User: An arginine on one helix of ribosomal processing cysteine protease Prp, from a Clostridiales bacterium, has three antibody residues gathered around it. How does the rest of this Fv meet its target?

Target: MTKIVFRKKGEDFVRIESQGHTGYAENGEDIVCAALSALMQGAALGILRVVGVKAEYRVNEEKGSFVLGIPSDLGEEQRHDCNVILKTLYLSVSDIQKGYSEYIEVEVK

Starting Fv: VH: QVQLVQSGAEVKKPGASVKVSCKASGYISLLTTINWVRQAPGQGLEWIGVILFHSGATWLDQKFKDRVTITVDKSTSTAYMELSSLRSEDTAVYYCARGNIFFGRLDYWGQGTLVTVSS VL: EIVLTQSPATLSLSPGERATLSCRASESRINGVPILVNWFQQKPGQPPKLLIHATYNLASGVPSRFSGSGSGTDFTLTISSLEPEDFAVYFCQQSWGHISTFGGGTKVEIK

The two are predicted to dock like this:
């Protein structure tokens, strides 16, 4: 089971934390885990390279651990752009979760 | 724990080929890459190429494109790098390193394989 | 193709001193996308070890005396107070379109 937590400050997402593997299939064949990882890594690319903010980014692939945290000192434009990416991630992960609910848990805090 | 265990040291003559193996144990995903990097004695790191473990897709440095073949055997979780037409300047320690297709983060490295090319 | 140039080639310092290692990229962007840099430490007879990824982020188990910074073409690895085990060679690295490049390295040596 992969447990994914989105954290908000006001209307904005400011952090995503993910822990654990989906357990849908064996490592190297788990298409659900690969889909989540691609979305989460894609969001990290968008925030770190495209928007270009100094975000907290940690990965431990062995534990299925991922952290992406948005800096508190962003200007309005950068905060908006990061939130477009994180809201898109939230919608995408939530839609996958609906089809694989035994393997994914999503919370907003 | 991820471990990358490489084949033993090799001594080759100029013009020969060498094939180095890299057996991965631990977590390997559909997005895992295996990179090959070499280091000549007293020199820096030189990236050779990379293979996406699941698909077998490869990307090679232009310097090596005509002499290097990188493959994977998924059934044994082993990547291979073959360097042909060896020259004395190919004498180096050859490393494999795990990465991810998105960031090229090389977080685990094999122990290295010394290839010596002597005339 | 991105070239990474590290300076100085050798940095001679004493334990407890601050080390500042430079990595300069030949371009700040590839196809409109800014580059990010990873940092590695290598001790004699050992493979490289990842210290910093995505320019700023410490790898797991790396002491907090290591930090990464920079943007555009200029990137820096800082060791706030050198420990005996920090005397080693340091490499910067970037990847683009799955292609990676390494800098030439900076050797941090005692005195």
């Amino acid at each position: 089971m992969t447990k994914i937590v989105f954290r908000k400050k006001g209307e904005d997402f400011v952090r995503i934390e993910s822990q654990g593997h989906t357990g849908y299939a064996e490592n190297g064949e788990d298409i659900v885990c690969a889909a989540l990882s691609a979305l989460m890594q894609g969001a990290a690319l968008g925030i770190l390279r495209v928007v270009g903010v100094k975000a907290e980014y940690r990965v431990n692939e062995e534990k299925g651990s991922f952290v992406l945290g948005i800096p508190s000192d962003l200007g309005e434009e950068q905060r908006h752009d990061c939130n477009v990416i994180l809201k898109t991630l939230y919608l995408s992960v939530s839609d996958i979760q609906k089809g694989y609910s035994e393997y994914i848990e999503v919370e907003v805090k | 724990q991820v471990q990358l265990v490489q084949s033993g040291a090799e001594v080759k003559k100029p013009g020969a080929s060498v094939k180095v193996s890299c057996k991965a144990s631990g977590y390997i995903s559909l997005l895992t890459t295996i990179n090959w990097v070499r280091q000549a004695p007293g020199q820096g790191l030189e990236w050779i190429g990379v293979i996406l473990f699941h698909s077998g897709a490869t990307w090679l440095d232009q310097k090596f494109k005509d002499r290097v073949t990188i493959t994977v055997d998924k059934s044994t979780s082993t990547a291979y790098m073959e360097l042909s037409s060896l020259r004395s300047e190919d004498t180096a320690v050859y490393y494999c390193a795990r990465g991810n297709i998105f960031f090229g983060r090389l977080d685990y490295w094999g122990q290295g394989t010394l290839v010596t090319v002597s005339s | 193709e991105i070239v990474l140039t590290q300076s100085p080639a050798t940095l001679s310092l004493s334990p407890g001193e601050r080390a500042t290692l430079s990595c300069r990229a030949s371009e700040s962007r590839i196809n409109g996308v800014p580059i990010l840099v990873n940092w590695f430490q290598q001790k004699p007879g050992q493979p490289p070890k990842l210290l910093i990824h995505a320019t700023y982020n410490l790898a797991s188990g790396v002491p907090s005396r290591f930090s990464g910074s920079g943007s555009g073409t200029d990137f820096t690895l800082t060791i706030s107070s050198l420990e005996p085990e920090d005397f080693a060679v340091y490499f910067c690295q970037q990847s683009w379109g799955h292609i990676s490049t390494f800098g030439g390295g900076t050797k941090v040596e005692i005195k």

Reply: All structures and binding outcomes here are computational estimates, and none has been measured. H: and L: mark the heavy and light chains, each numbered sequentially, while target residues have no prefix.

That arginine is R49, flanked by L:V33, L:P34 and L:L36. In CDR-H3, H:F102 covers A38, Q41 and L45, and H:F103 covers A44, L45, L48 and Y57. H:Y27 rests against H21, N27, E61 and E62.

User: What do H:I28V, H:F103T and L:Y56K do together?

Reply: Predicted affinity falls sharply, and the candidate has no reliable pose. Originally, H:I28 makes a backbone hydrogen bond with G28 and L:Y56 leans on K54. Threonine is probably too small for the hydrophobic patch under H:F103, but no single mutation can be blamed.

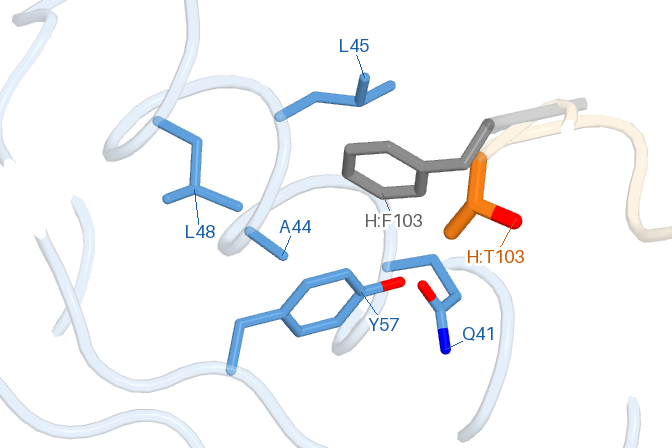
H:F103T is laid onto the earlier pose near L45, L48 and Y57, with the old side chain gray, the new orange and target residues blue. The close-ups each come from a single predicted structure, whose polar contacts are dashed; the description keeps to bonds found in a majority of the models.

User: And H:H54K in CDR-H2 with L:P34K in CDR-L1?

Reply: Predicted affinity is much higher, making this the baseline. Where histidine only grazes G28, H:K54 rests on it and forms a salt bridge with E29. L:K34 keeps proline's R49 contacts and adds hydrogen bonds to the backbones of R49 and G52. Unlike proline, lysine has a backbone NH to donate, which may help, though either mutation could drive the gain.

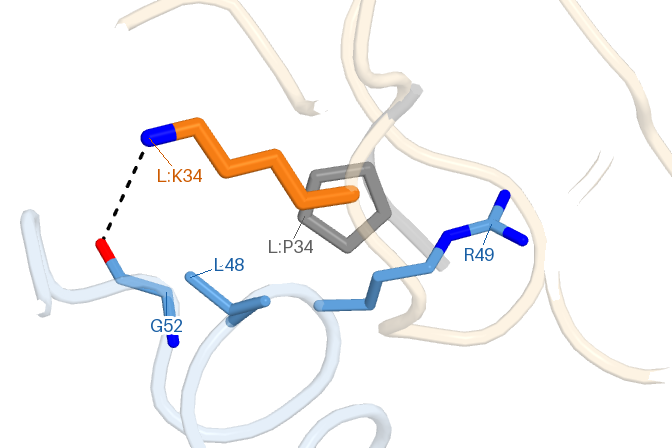
L:P34K is shown beside L48, R49 and G52.

User: What about H:L31F in CDR-H1 with L:W96L in CDR-L3?

Reply: Predicted affinity is about the same, so the baseline stays. H:F31 trades leucine's S37 contact for A34 and A38, while the smaller L:L96 nearly loses touch with R49.

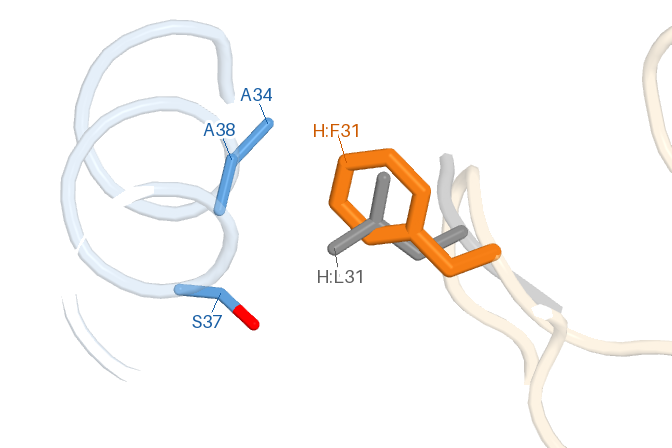
H:L31F appears with A34, S37 and A38.

User: How do H:I28R, H:Y108N and L:L36V fare?

Reply: They leave predicted affinity level and are not kept. H:R28 bonds to G28 through its backbone, which needs no particular side chain. H:N108 gives up only a faint CDR-H3 contact with E62, and L:V36 still reaches R49.

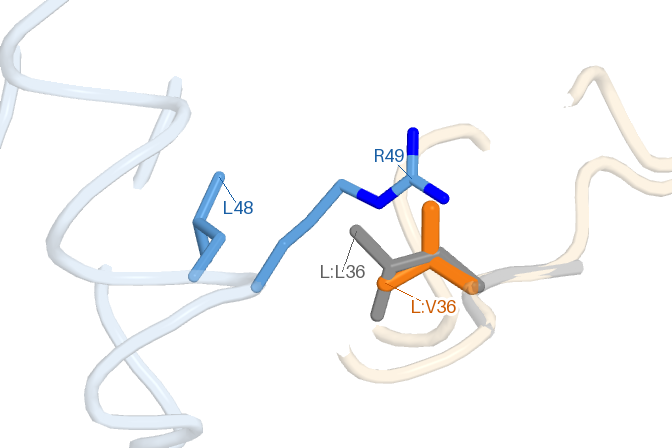
L:L36V is drawn with L48 and R49.

User: What happens with H:S29D and L:S95D?

Reply: Predicted affinity hardly moves, and the baseline stands. H:D29 brushes G28, where serine has no steady partner. In CDR-L3, L:D95 turns a marginal R49 contact into a salt bridge, whose benefit may be offset by the cost of stripping water from the charges.

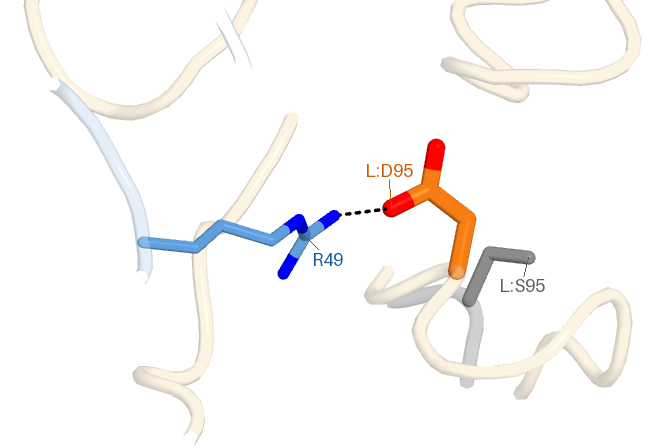
L:S95D is shown next to R49.

User: And H:F102M with L:K34P?

Reply: The pair is predicted to impair binding severely, leaving no trustworthy pose. It removes both the ring lying on A38, Q41 and L45 and the lysine bonding to R49 and G52. Either loss could be responsible.

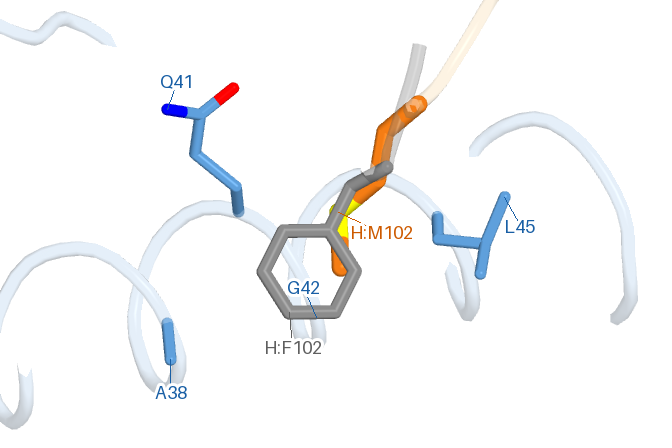
H:F102M appears among A38, Q41, G42 and L45.

User: What comes of H:K54R plus H:N100T?

Reply: Predicted affinity is essentially unchanged, so neither carries forward. Arginine preserves the positive charge and the E29 salt bridge. In CDR-H3, H:T100 loses asparagine's hydrogen bond to E61, suggesting that bond is dispensable here.

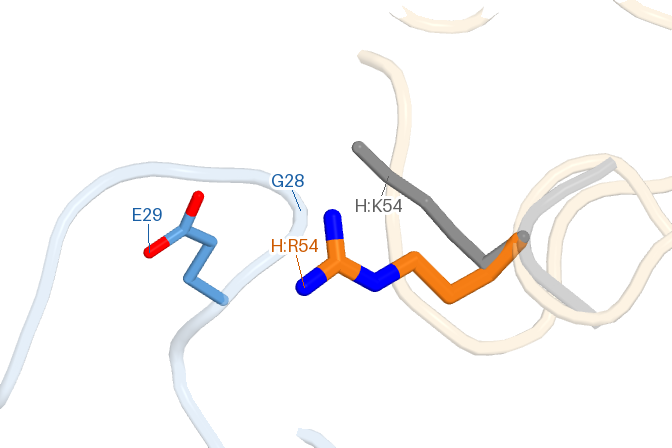
H:K54R is drawn beside G28 and E29.

User: How about H:F102L with L:K34R?

Reply: Predicted affinity is far lower. L:R34 retains the R49 contacts and bonds to the backbones of V50 and V51 instead of G52. H:L102 keeps L45 but loses A38 and Q41. Reduced coverage of the helix seems the likelier cause, although it is not isolated.

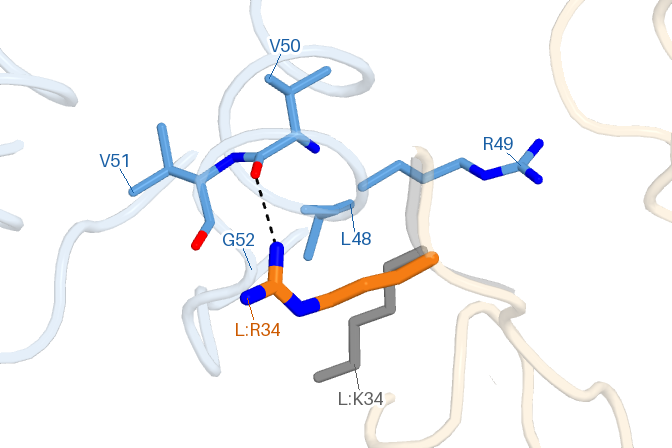
L:K34R is shown with R49, V50, V51 and G52.

User: What do H:F102Y and L:Y56M give?

Reply: Predicted affinity falls. Both residues keep their predecessors' partners: A38, Q41 and L45 for H:Y102, and K54 for L:M56 in CDR-L2. Elsewhere, H:F103 loses Q41 and H:R105 loses its bonds to Y57 and E61. Those losses also occur in the neutral H:L31F candidate, so the contacts do not explain the drop.

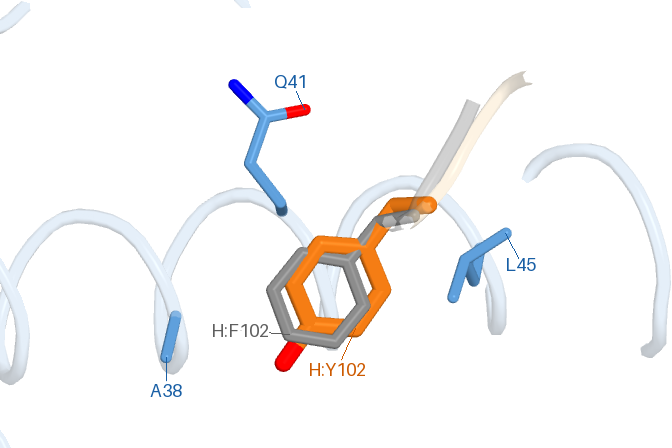
H:F102Y appears with A38, Q41 and L45.

User: And H:Y27Q, H:F102L and H:Y108H?

Reply: This candidate is predicted to impair binding. In CDR-H1, H:Q27 loses N27 but gains a backbone hydrogen bond to E62. H:L102 again misses A38, and H:H108 loses a slight touch on E62. Losing the broad ring of H:Y27 or H:F102 plausibly matters most.

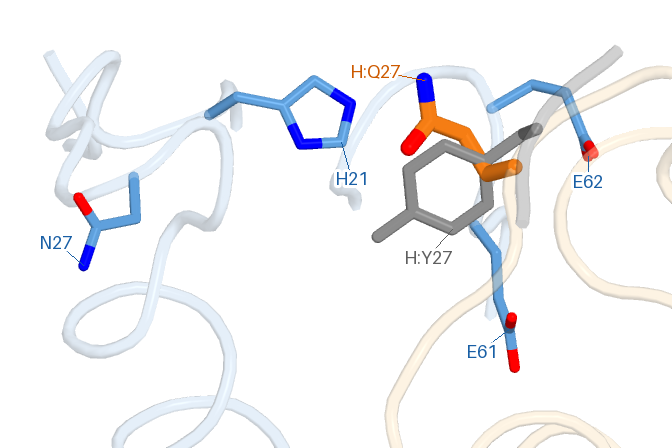
H:Y27Q is drawn among H21, N27, E61 and E62.

User: What follows from H:R98N, L:V33E and L:Y56Q?

Reply: Predicted affinity falls steeply, and the complex cannot be placed with confidence. In the baseline, H:R98 in CDR-H3 forms a salt bridge with E62, L:V33 meets R49, and L:Y56 meets K54. Asparagine cannot replace that charge pair, and any attraction between L:E33 and R49 appears insufficient to rescue the combination.

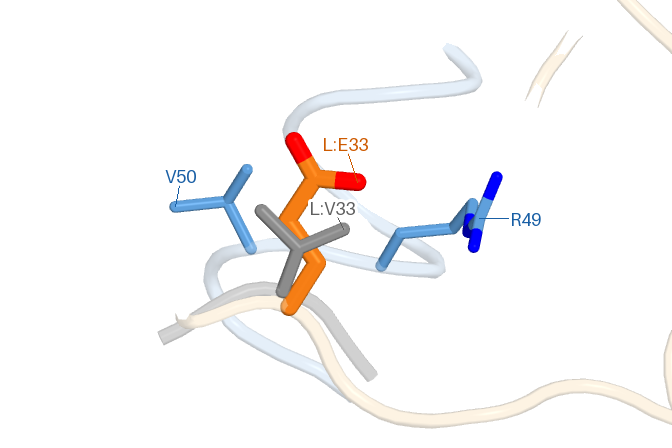
L:V33E is laid onto the earlier pose beside R49 and V50.

User: What about H:S29T, H:L31M and L:R29I?

Reply: Predicted affinity holds steady, as does the baseline. H:T29, like serine, has no stable contact, and H:M31 leaves S37 to skim A34 and A38. In CDR-L1, L:I29 drops arginine's hydrogen bond to the V50 backbone. These positions seem tolerant.

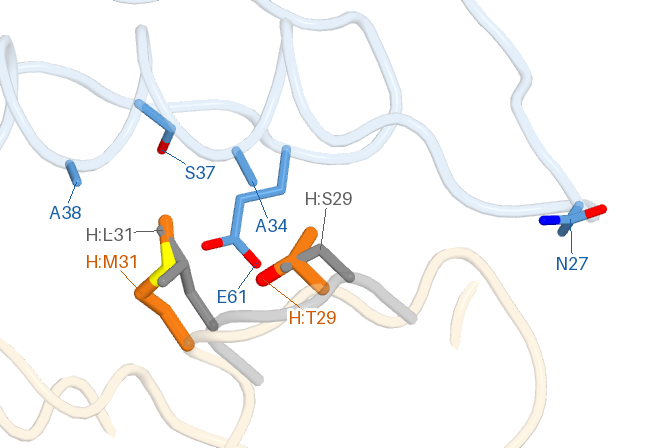
H:L31M and H:S29T appear with N27, A34, S37, A38 and E61.

User: How does H:Y27I with H:F103Y compare?

Reply: Its predicted affinity is lower. H:I27 holds N27 and E62 but loses H21 and E61. H:Y103 gains a hydrogen bond to the L45 backbone while losing A44 and L48. One polar bond may not repay the reduced packing at both positions.

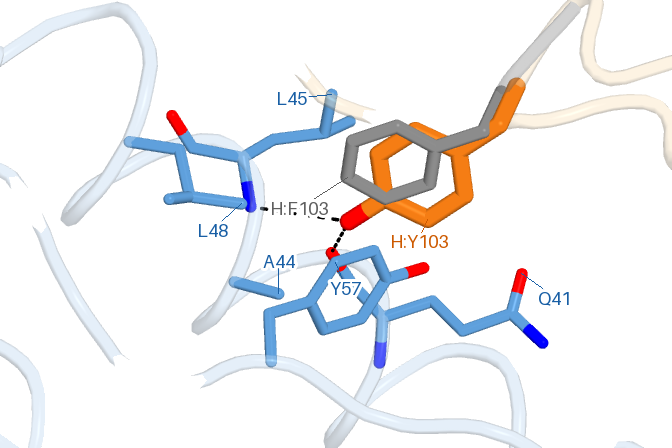
H:F103Y is shown with Q41, A44, L45, L48 and Y57.

User: And H:Y27R with L:L36H?

Reply: Together they are predicted to impair binding greatly. H:R27 makes hydrogen bonds to H21, N27 and E62, but no longer lies against E61 and E62 as tyrosine does. L:H36 stays on R49 and adds a bond to the L48 backbone. Shape may count for more than extra hydrogen bonds here, though the two effects cannot be separated.

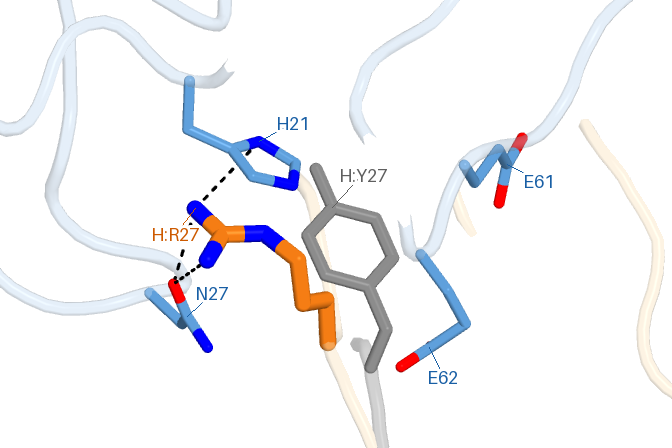
H:Y27R appears among H21, N27, E61 and E62.

User: What do H:K54H, H:R105T and L:K34P do?

Reply: Predicted affinity is much lower. Reverting the lysines removes the E29 salt bridge and the added bonds to the R49 and G52 backbones. In CDR-H3, H:T105 also loses arginine's contacts with Y57, V59 and E61. Undoing the earlier gain could be explanation enough.

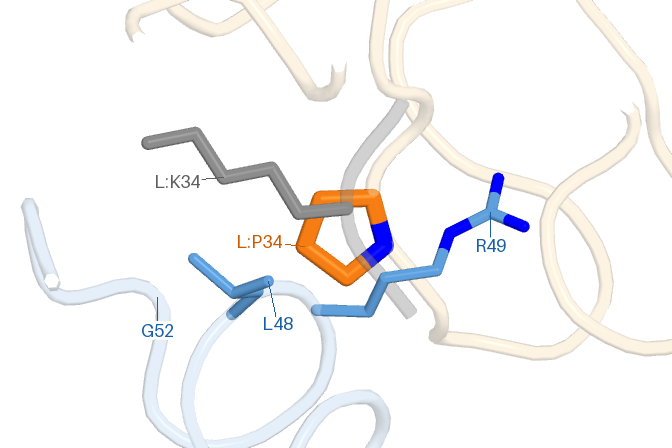
L:K34P is drawn beside L48, R49 and G52.

User: What about H:L31F, H:R105I and L:Y56H?

Reply: Predicted affinity rises, and this candidate becomes the baseline. H:F31 meets A34 instead of S37, L:H56 stays against K54, and neighbouring L:N57 gains a hydrogen bond to the A55 backbone. H:I105 merely grazes Y57, giving up arginine's hydrogen bond there and its E61 salt bridge, so those appear dispensable. The contacts do not reveal which mutation supplies the gain.

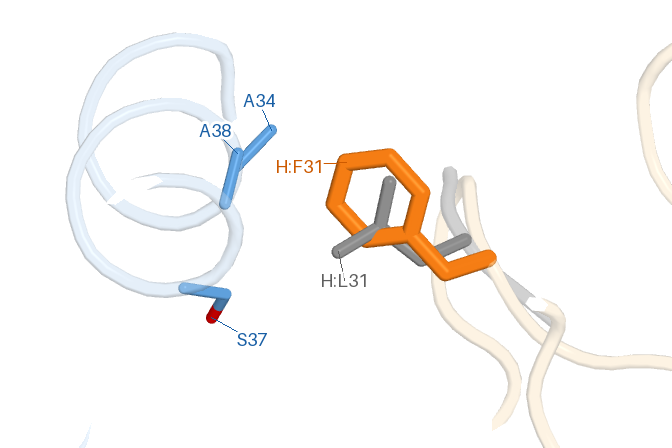
H:L31F is shown near A34, S37 and A38.

User: Which design is best overall?

Reply: The one carrying H:L31F, H:H54K, H:R105I, L:P34K and L:Y56H. Its predicted affinity is far higher than the starting Fv's, and its interface is modelled with confidence.

Final Fv: VH: QVQLVQSGAEVKKPGASVKVSCKASGYISLFTTINWVRQAPGQGLEWIGVILFKSGATWLDQKFKDRVTITVDKSTSTAYMELSSLRSEDTAVYYCARGNIFFGILDYWGQGTLVTVSS VL: EIVLTQSPATLSLSPGERATLSCRASESRINGVKILVNWFQQKPGQPPKLLIHATHNLASGVPSRFSGSGSGTDFTLTISSLEPEDFAVYFCQQSWGHISTFGGGTKVEIK

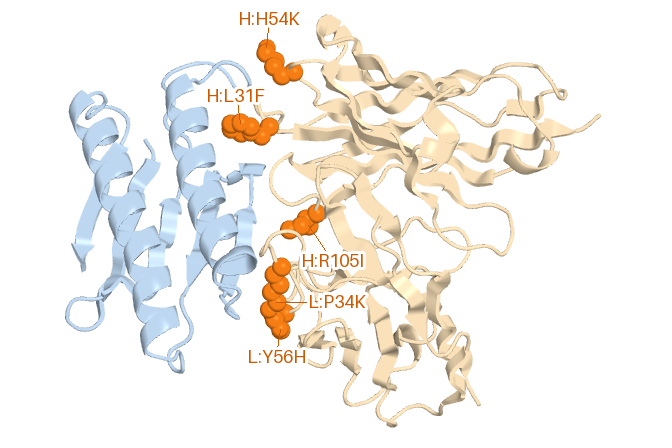
The whole complex shows the target in pale blue and the binder in pale orange, with changed side chains as orange spheres.

User: So what does this target want from a binder?

Reply: The predictions favor phenylalanines at H:102 and H:103 over the helical surface around L45, and tyrosine at H:27 against H21, N27, E61 and E62. They also favor a positive side chain at H:54 facing E29, lysine at L:34 bonding to R49 and G52, and keeping H:R98 opposite E62. H:31, H:105 and L:56 have room for change, with phenylalanine, isoleucine and histidine the best combination seen.

They argue against returning proline to L:34, replacing those three key rings with aliphatic or polar side chains, or turning either CDR-H3 phenylalanine into tyrosine. Because every candidate combines mutations, these preferences remain inferences. An added hydrogen bond or salt bridge does not reliably raise predicted affinity, especially when aromatic packing is lost alongside it.